The target was an oxidoreductase molybdopterin binding domain-containing protein from Actinomycetes.

Target sequence: MEPTSIEQGTNGPVRLTGEVREPAWLSMAGLRSMPQREMTVSFECRRSGSRRHFFTGPLLIDVIGAAGPLFDPGERKDRLRFLVAVLGRDGHRAVLSWGELDPEFGNTAALLAVSMDCRDLDEQGPHLVMPGDRCGARHISQVTDLRVCADERLWG

Starting minibinder sequence: GLPPPFLPVPRYPEDVYDPEKFLDSRPLSPEDRASVARNMAALKRELERAGLDRAELERMRRARR

This is the structural model for those sequences.
């Protein structure tokens, strides 16, 4: 009944940690239960040329928002000092600013995609999709960790 | 609607070395309890592969203040 995952290794849930009220493990089922967006994204790869894929999944900002980022409620601009670190299973990393994701500011509709080209990513794990990037280097496949960090350690 | 089915993560990674304490501190369904236990065991194996036992993680956490 249940498919064997031995060959795929530790295909576990995404771990969301850091400056959030409720650190959590995010399953693919959980991500599919959130409002879904659809988009076609094209990006450049010097060795392979242009690539185009159709993605579906929740907005990254909605995923993180559900865990309650620890913004100061008394300061509406406090969220602008926050970062989101993303780690993939192969060690691929990217850092995003909260501001680039936020509808009131950069409004980049980044996805934590659960489907690519109409096929489920359940065995691979979700993909970070960054619409609007020219280079595809921030498209992290098989995301394993999301970490929300305030900027304090940068000024130390 | 209801929140997505997110599962709680221990606040400190060294807590995977005493999983019953974390599991018993929260009202979890039997299914969710089993899922959290599996996730904690997987994280524990990652820490063990990295050579990070409970005492080392606790020392690292205290030093970060």
């Amino acid at each position: 009944m249940e498919p064997t995952s031995i060959e795929q290794g530790t295909n576990g849930p995404v771990r969301l940690t850091g400056e959030v009220r409720e650190p959590a493990w995010l399953s693919m089922a959980g991500l599919r239960s959130m409002p879904q967006r659809e988009m076609t994204v094209s990006f450049e790869c010097r060795r392979s040329g242009s690539r185009r894929h159709f993605f579906t999944g929740p907005l990254l900002i909605d995923v993180i928002g559900a865990a309650g980022p620890l913004f100061d409620p008394g300061e509406r601009k406090d969220r602008l000092r926050f970062l989101v670190a993303v780690l993939g299973r192969d060690g691929h990393r990217a850092v995003l600013s909260w501001g680039e994701l936020d509808p009131e500011f950069g409004n980049t509709a980044a996805l934590l995609a659960v489907s690519m080209d109409c096929r489920d990513l359940d065995e691979q794990g979700p993909h970070l999709v960054m619409p609007g990037d020219r280079c595809g280097a921030r498209h992290i496949s098989q995301v394993t960790d999301l970490r929300v960090c305030a900027d304090e350690r940068l000024w130390g | 609607g209801l929140p997505p089915p997110f599962l709680p993560v221990p606040r400190y990674p060294e807590d995977v070395y005493d999983p019953e304490k974390f599991l018993d501190s929260r009202p979890l369904s039997p299914e969710d309890r089993a899922s959290v236990a599996r996730n904690m065991a997987a994280l524990k194996r990652e820490l063990e592969r990295a050579g990070l036992d409970r005492a080392e993680l606790e020392r690292m956490r205290r030093a970060r203040r």

All structures and binding changes described here were computational predictions rather than measurements.

The replacement L7V was expected to reduce affinity relative to the starting design, which served as the initial template. Leu7, in a binder loop, had formed a backbone hydrogen bond with target Trp25, and the variant could not be placed reliably. Valine can make the same bond, so its branching near the backbone may have disturbed the loop.

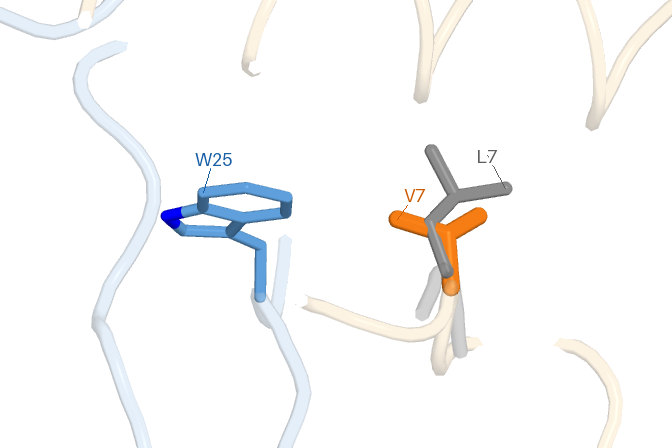
L7V beside target Trp25, with the old side chain in gray, the new one in orange and the target in blue. In every panel, a dashed line is a polar contact in that particular model; a bond that most other predictions lack is treated as absent in the text.

R26K left predicted affinity essentially unchanged and was not adopted. Lysine preserved this loop position's salt bridge to target Glu22, suggesting that either positive side chain could serve.

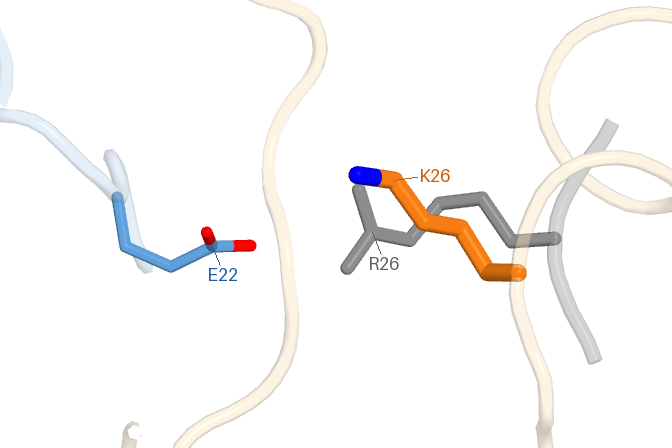
R26K beside target Glu22.

F6H+L7H+R26E underperformed in silico and had no dependable binding mode. In the template, loop residue Phe6 lay against target Ala24, Leu26 and Ala66, a nonpolar patch probably less suited to histidine. Glutamate also reversed the charge that had paired with target Glu22, although no single replacement could be blamed.

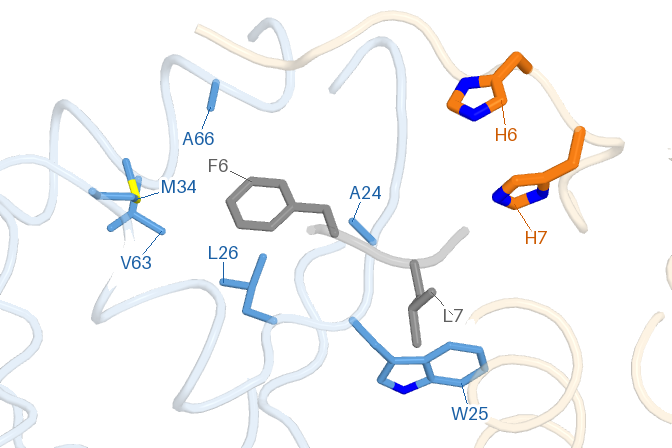
F6H+L7H, overlaid on the template's pose, with target Ala24, Trp25, Leu26 and Ala66.

V9Y was expected to enhance affinity greatly, and this variant became the template. Tyrosine kept the loop valine's contacts with target Arg15, Pro23, Ala24 and Trp25, along with its backbone hydrogen bond to Pro23, and also reached Thr17. The larger ring probably covered this surface more fully, and aromatic rings generally sit well against arginine and proline.

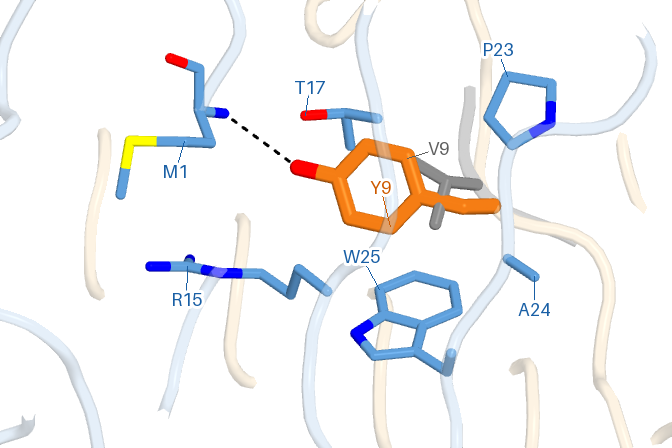
V9Y among target Arg15, Thr17, Pro23, Ala24 and Trp25.

The P5V+Y9V+L43I variant was expected to be a much weaker binder, and its position on the target was uncertain. Binder Pro5 had rested against target Gly30, while Leu43 in the third helix had only grazed target Arg15 and Trp25. Giving up Tyr9 probably accounted for much of the loss.

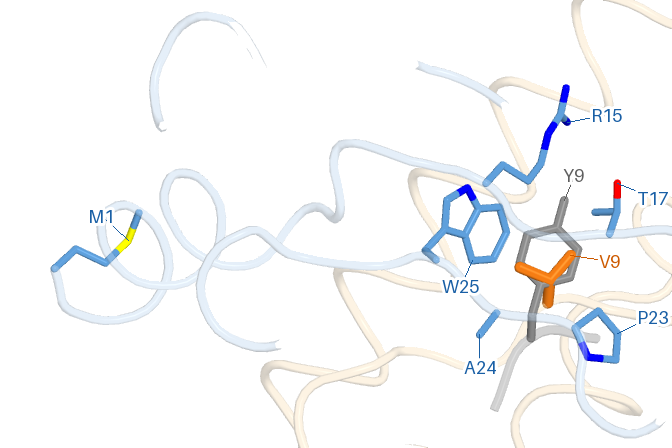
Y9V with target Arg15, Thr17, Pro23 and Trp25.

L2Y+F6I+N39D underperformed severely in silico, yielding no reliable complex. Binder Leu2 had contacted target Glu22 and Ala24, Phe6 the nonpolar patch (here including target Met34 and Val63), and Asn39 of the third helix target Pro13 and Trp25. Losing the phenyl ring or placing a charge beside the tryptophan could each have been costly.

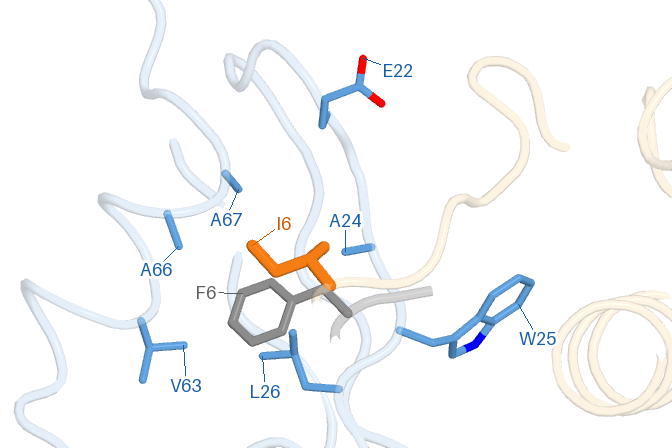
F6I, overlaid on the template's pose, with target Ala24, Leu26, Val63 and Ala66.

For L2N+Y9L+M40F, a large reduction in affinity was expected. The binder shifted, its Asn2 made no consistent contact, and Leu9 fell short of target Thr17. Phe40 in the third helix still met target Trp25, as methionine had, so the lost packing at positions 2 and 9 seemed the likelier cause.

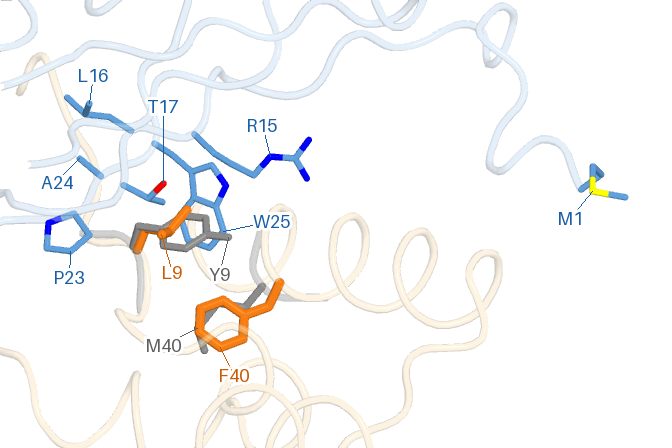
Y9L+M40F with target Arg15, Thr17, Pro23 and Trp25.

F6P was expected to give a weaker binder. Of the target patch formed by Ala24, Leu26, Met34, Val63 and Ala66, proline reached only Leu26. The binder also moved, separating its Leu2 from target Glu22 and its Pro5 from target Gly30, which suggested that the phenyl ring anchored the surrounding loop.

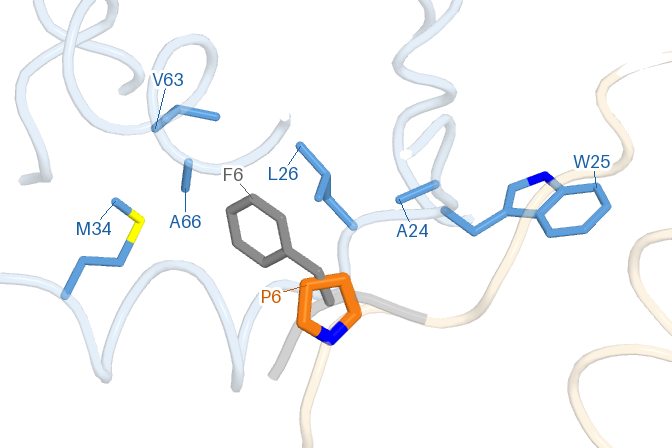
F6P with target Ala24, Leu26, Met34, Val63 and Ala66.

In silico, R11Y underperformed by a wide margin. Binder loop residue Arg11 had hydrogen-bonded to the backbone of target Val20 and Arg21 while lying against Pro23. Tyrosine lacks arginine's flexible reach and multiple hydrogen-bond donors, which may explain why no well-defined complex emerged.

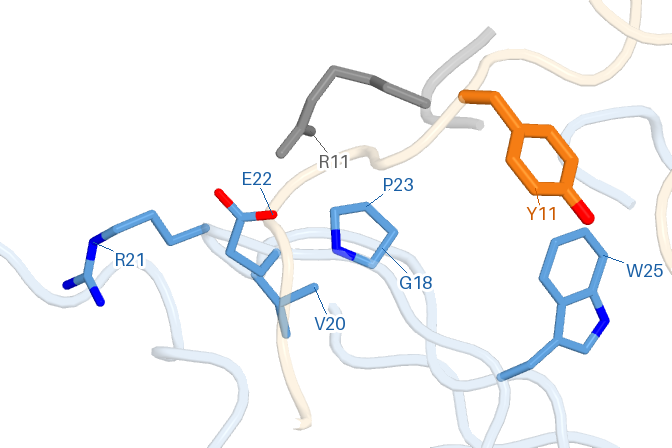
R11Y, overlaid on the template's pose, with target Val20, Arg21 and Pro23.

L7K+Y9V+N39A was expected to reduce affinity sharply, and the variant's placement was unresolved. All three original residues had engaged target Trp25, Leu7 through its backbone. Smaller side chains at positions 9 and 39 plausibly left the tryptophan and its surroundings less well covered.

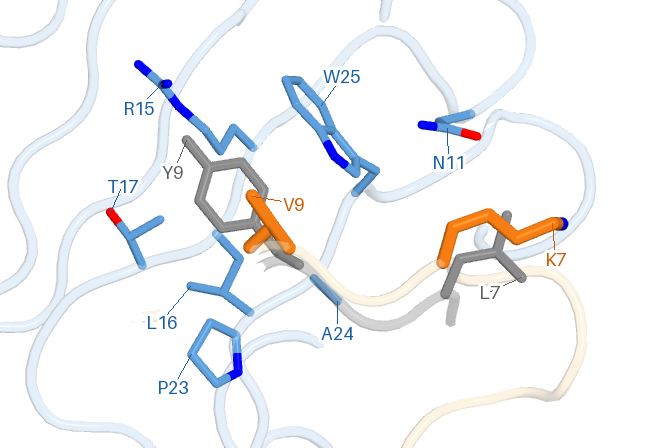
L7K+Y9V with target Arg15, Thr17, Pro23 and Trp25.

The Y9K variant underperformed the template in silico. Lysine reached the same target residues as tyrosine, including Thr17, and kept the backbone bond to Pro23, so reach alone did not explain the result. A flexible, positive side chain near target Arg15 was presumably a poorer match than a flat, neutral ring.

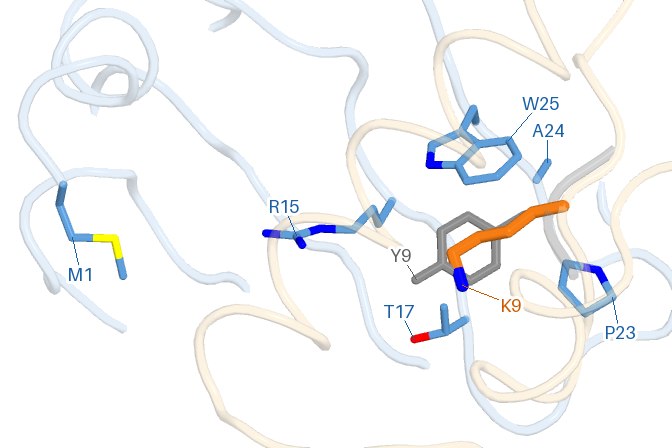
Y9K among target Arg15, Thr17, Pro23, Ala24 and Trp25.

With R64K, affinity was expected to fall. Arg64, in the binder's fourth helix, had made only marginal contact with target Arg153, whereas lysine placed its positive charge close to that residue. Repulsion was a possible cause, though a tentative one, since arginine carries the same charge.

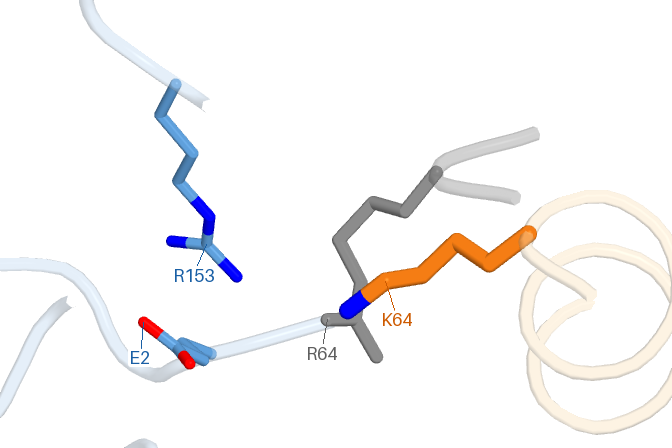
R64K with target Glu2 and Arg153.

V36Y+E46S+R64W was expected to be a far weaker binder. In the third helix, Tyr36 made fuller contact with target Trp25 than valine had, but Ser46 gave up a salt bridge to target Arg15. Trp64 found no stable partner. The binder shifted, and its Phe6 lost target Ala24, Val63 and Ala66. New contacts from binder Leu2 and Pro3 apparently did not compensate.

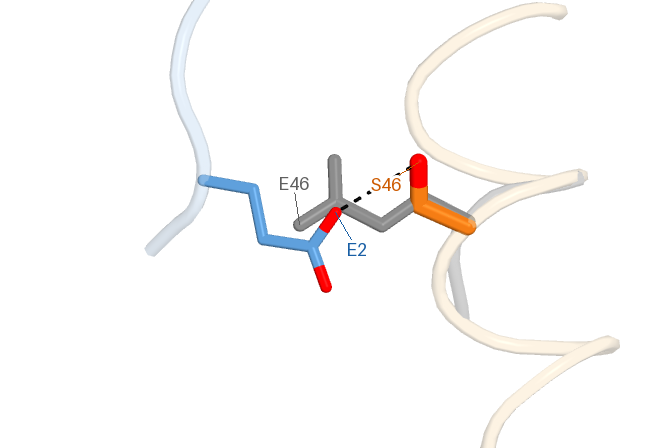
E46S with target Glu2, the template overlaid on the variant's pose.

P5L+Y12H+R38A outperformed the template in silico and took its place. Where the loop proline had contacted only target Gly30, Leu5 also met Ala29 and formed a backbone hydrogen bond to Ser27, plausibly using the amide hydrogen that proline lacks. Binder Phe6 exchanged target Ala24 and Ala66 for Gly30 and Leu31. Positions 12 and 38 had no persistent target contact before or after, making P5L the likeliest contributor, although it was not tested alone.

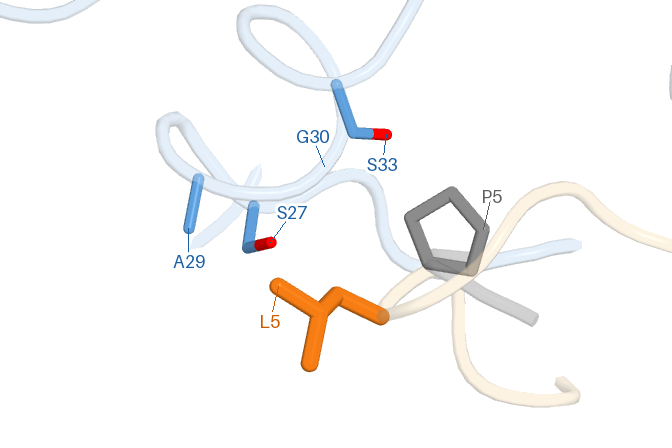
P5L with target Ser27, Ala29, Gly30 and Ser33.

P3R+L7I+P10E was expected to reduce affinity greatly, and no trustworthy arrangement was found. Binder Pro3 had lain against target Ala66, and Pro10 against target Trp25, the backbone partner of Leu7. Exchanging both prolines for charged residues may have loosened the loop while removing nonpolar contact.

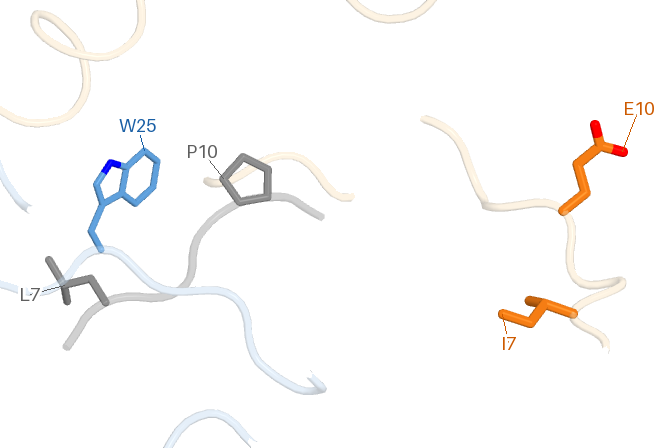
L7I+P10E, overlaid on the template's pose, with target Trp25.

The Y9T+M40L+L43M variant underperformed heavily in silico and could not be positioned with confidence. Binder Tyr9, Met40 and, marginally, Leu43 had all bordered target Trp25. Threonine was probably too short to replace the tyrosine ring, while the effects of the two helix replacements could not be separated.

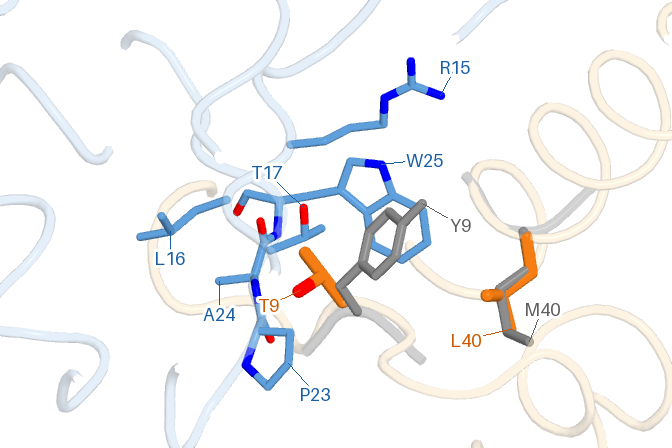
Y9T+M40L, overlaid on the template's pose, with target Arg15, Thr17, Pro23 and Trp25.

A much weaker binder was expected from P4I+N39I+E46S, whose binding mode was ill defined. Binder Pro4 had only brushed target Gly30 and Ser33, so altering Asn39 beside target Trp25, or removing the salt bridge from Glu46 to target Arg15, may have mattered more.

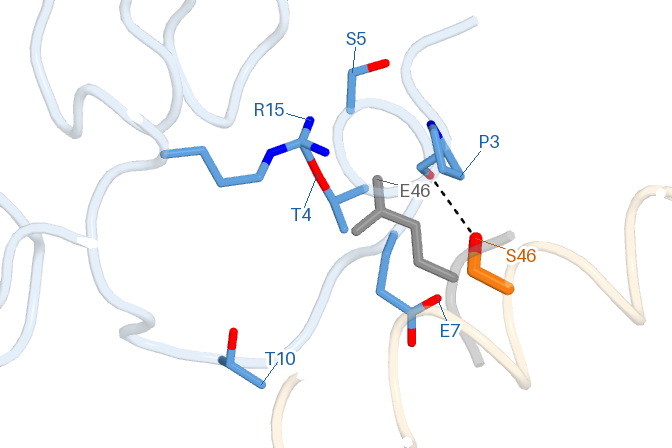
E46S with target Glu7, Thr10 and Arg15.

L5G+L7D+E46G was expected to lower affinity steeply and gave no credible placement. It removed the side chain beside target Ala29 and Gly30, put a charge on the residue bonded to target Trp25, and eliminated the acidic partner of target Arg15. The glycines may also have made the loop and helix less ordered.

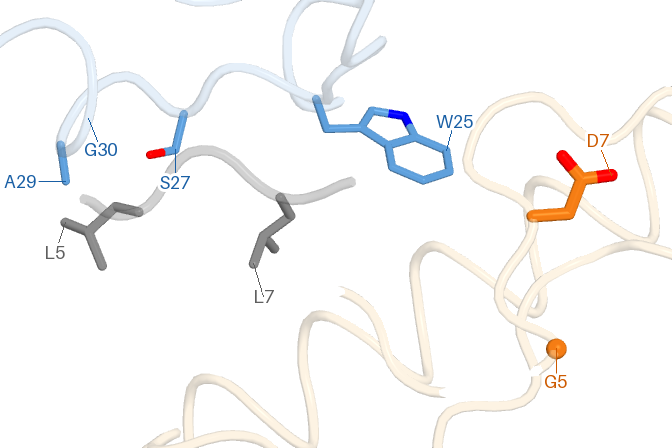
L5G+L7D, overlaid on the template's pose, with target Trp25, Ser27, Ala29 and Gly30.

L7A+R11W+E46L greatly underperformed in silico, leaving the complex uncertain. Alanine could in principle keep the backbone bond to target Trp25. However, tryptophan was unlikely to reproduce arginine's bonds to target Val20 and Arg21, and leucine could not form a salt bridge with target Arg15.

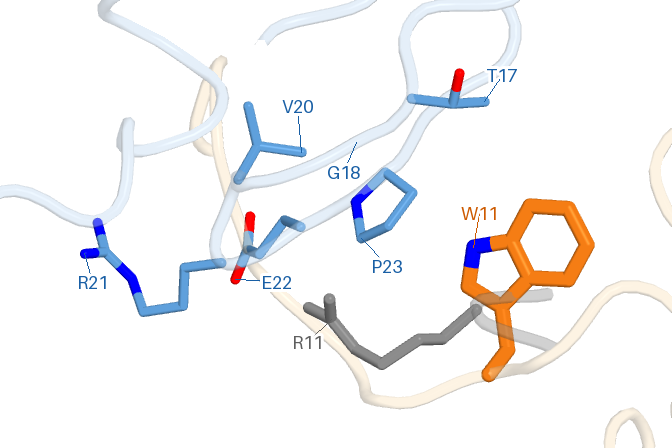
R11W, overlaid on the template's pose, with target Val20, Arg21 and Pro23.

The best design overall carried P5L+V9Y+Y12H+R38A. Its interface was confidently predicted, and it was expected to be a far stronger binder than the starting design.

Final sequence: GLPPLFLPYPRHPEDVYDPEKFLDSRPLSPEDRASVAANMAALKRELERAGLDRAELERMRRARR

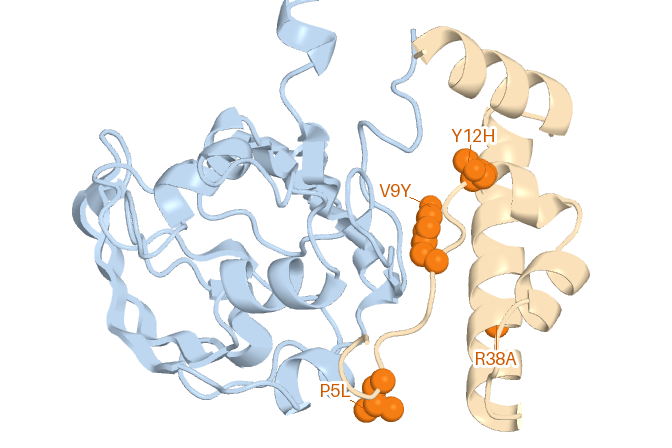
The final complex, with the target in pale blue, the binder in pale orange and side chains differing from the start as orange spheres.

The predictions favored a binder loop running along target Pro23 to Ser27, held by backbone hydrogen bonds from positions 5, 7 and 9. The clearest preference was for tyrosine at position 9, spanning target Arg15, Thr17 and Pro23 to Trp25. Single replacements also supported Phe6 in the nonpolar patch around target Leu26, leucine over valine at position 7, and Arg11 as a hydrogen-bond donor to the backbone of target Val20 and Arg21.

Evidence from combined replacements, and thus less certain, favored Leu5 beside target Ala29 and Gly30, Pro10, Asn39 and Met40 around target Trp25, and an acidic residue at position 46 facing target Arg15. The predictions argued against smaller or charged side chains at position 9, loss of the phenyl ring at position 6, aromatic residues at position 11, and lysine at position 64 near target Arg153.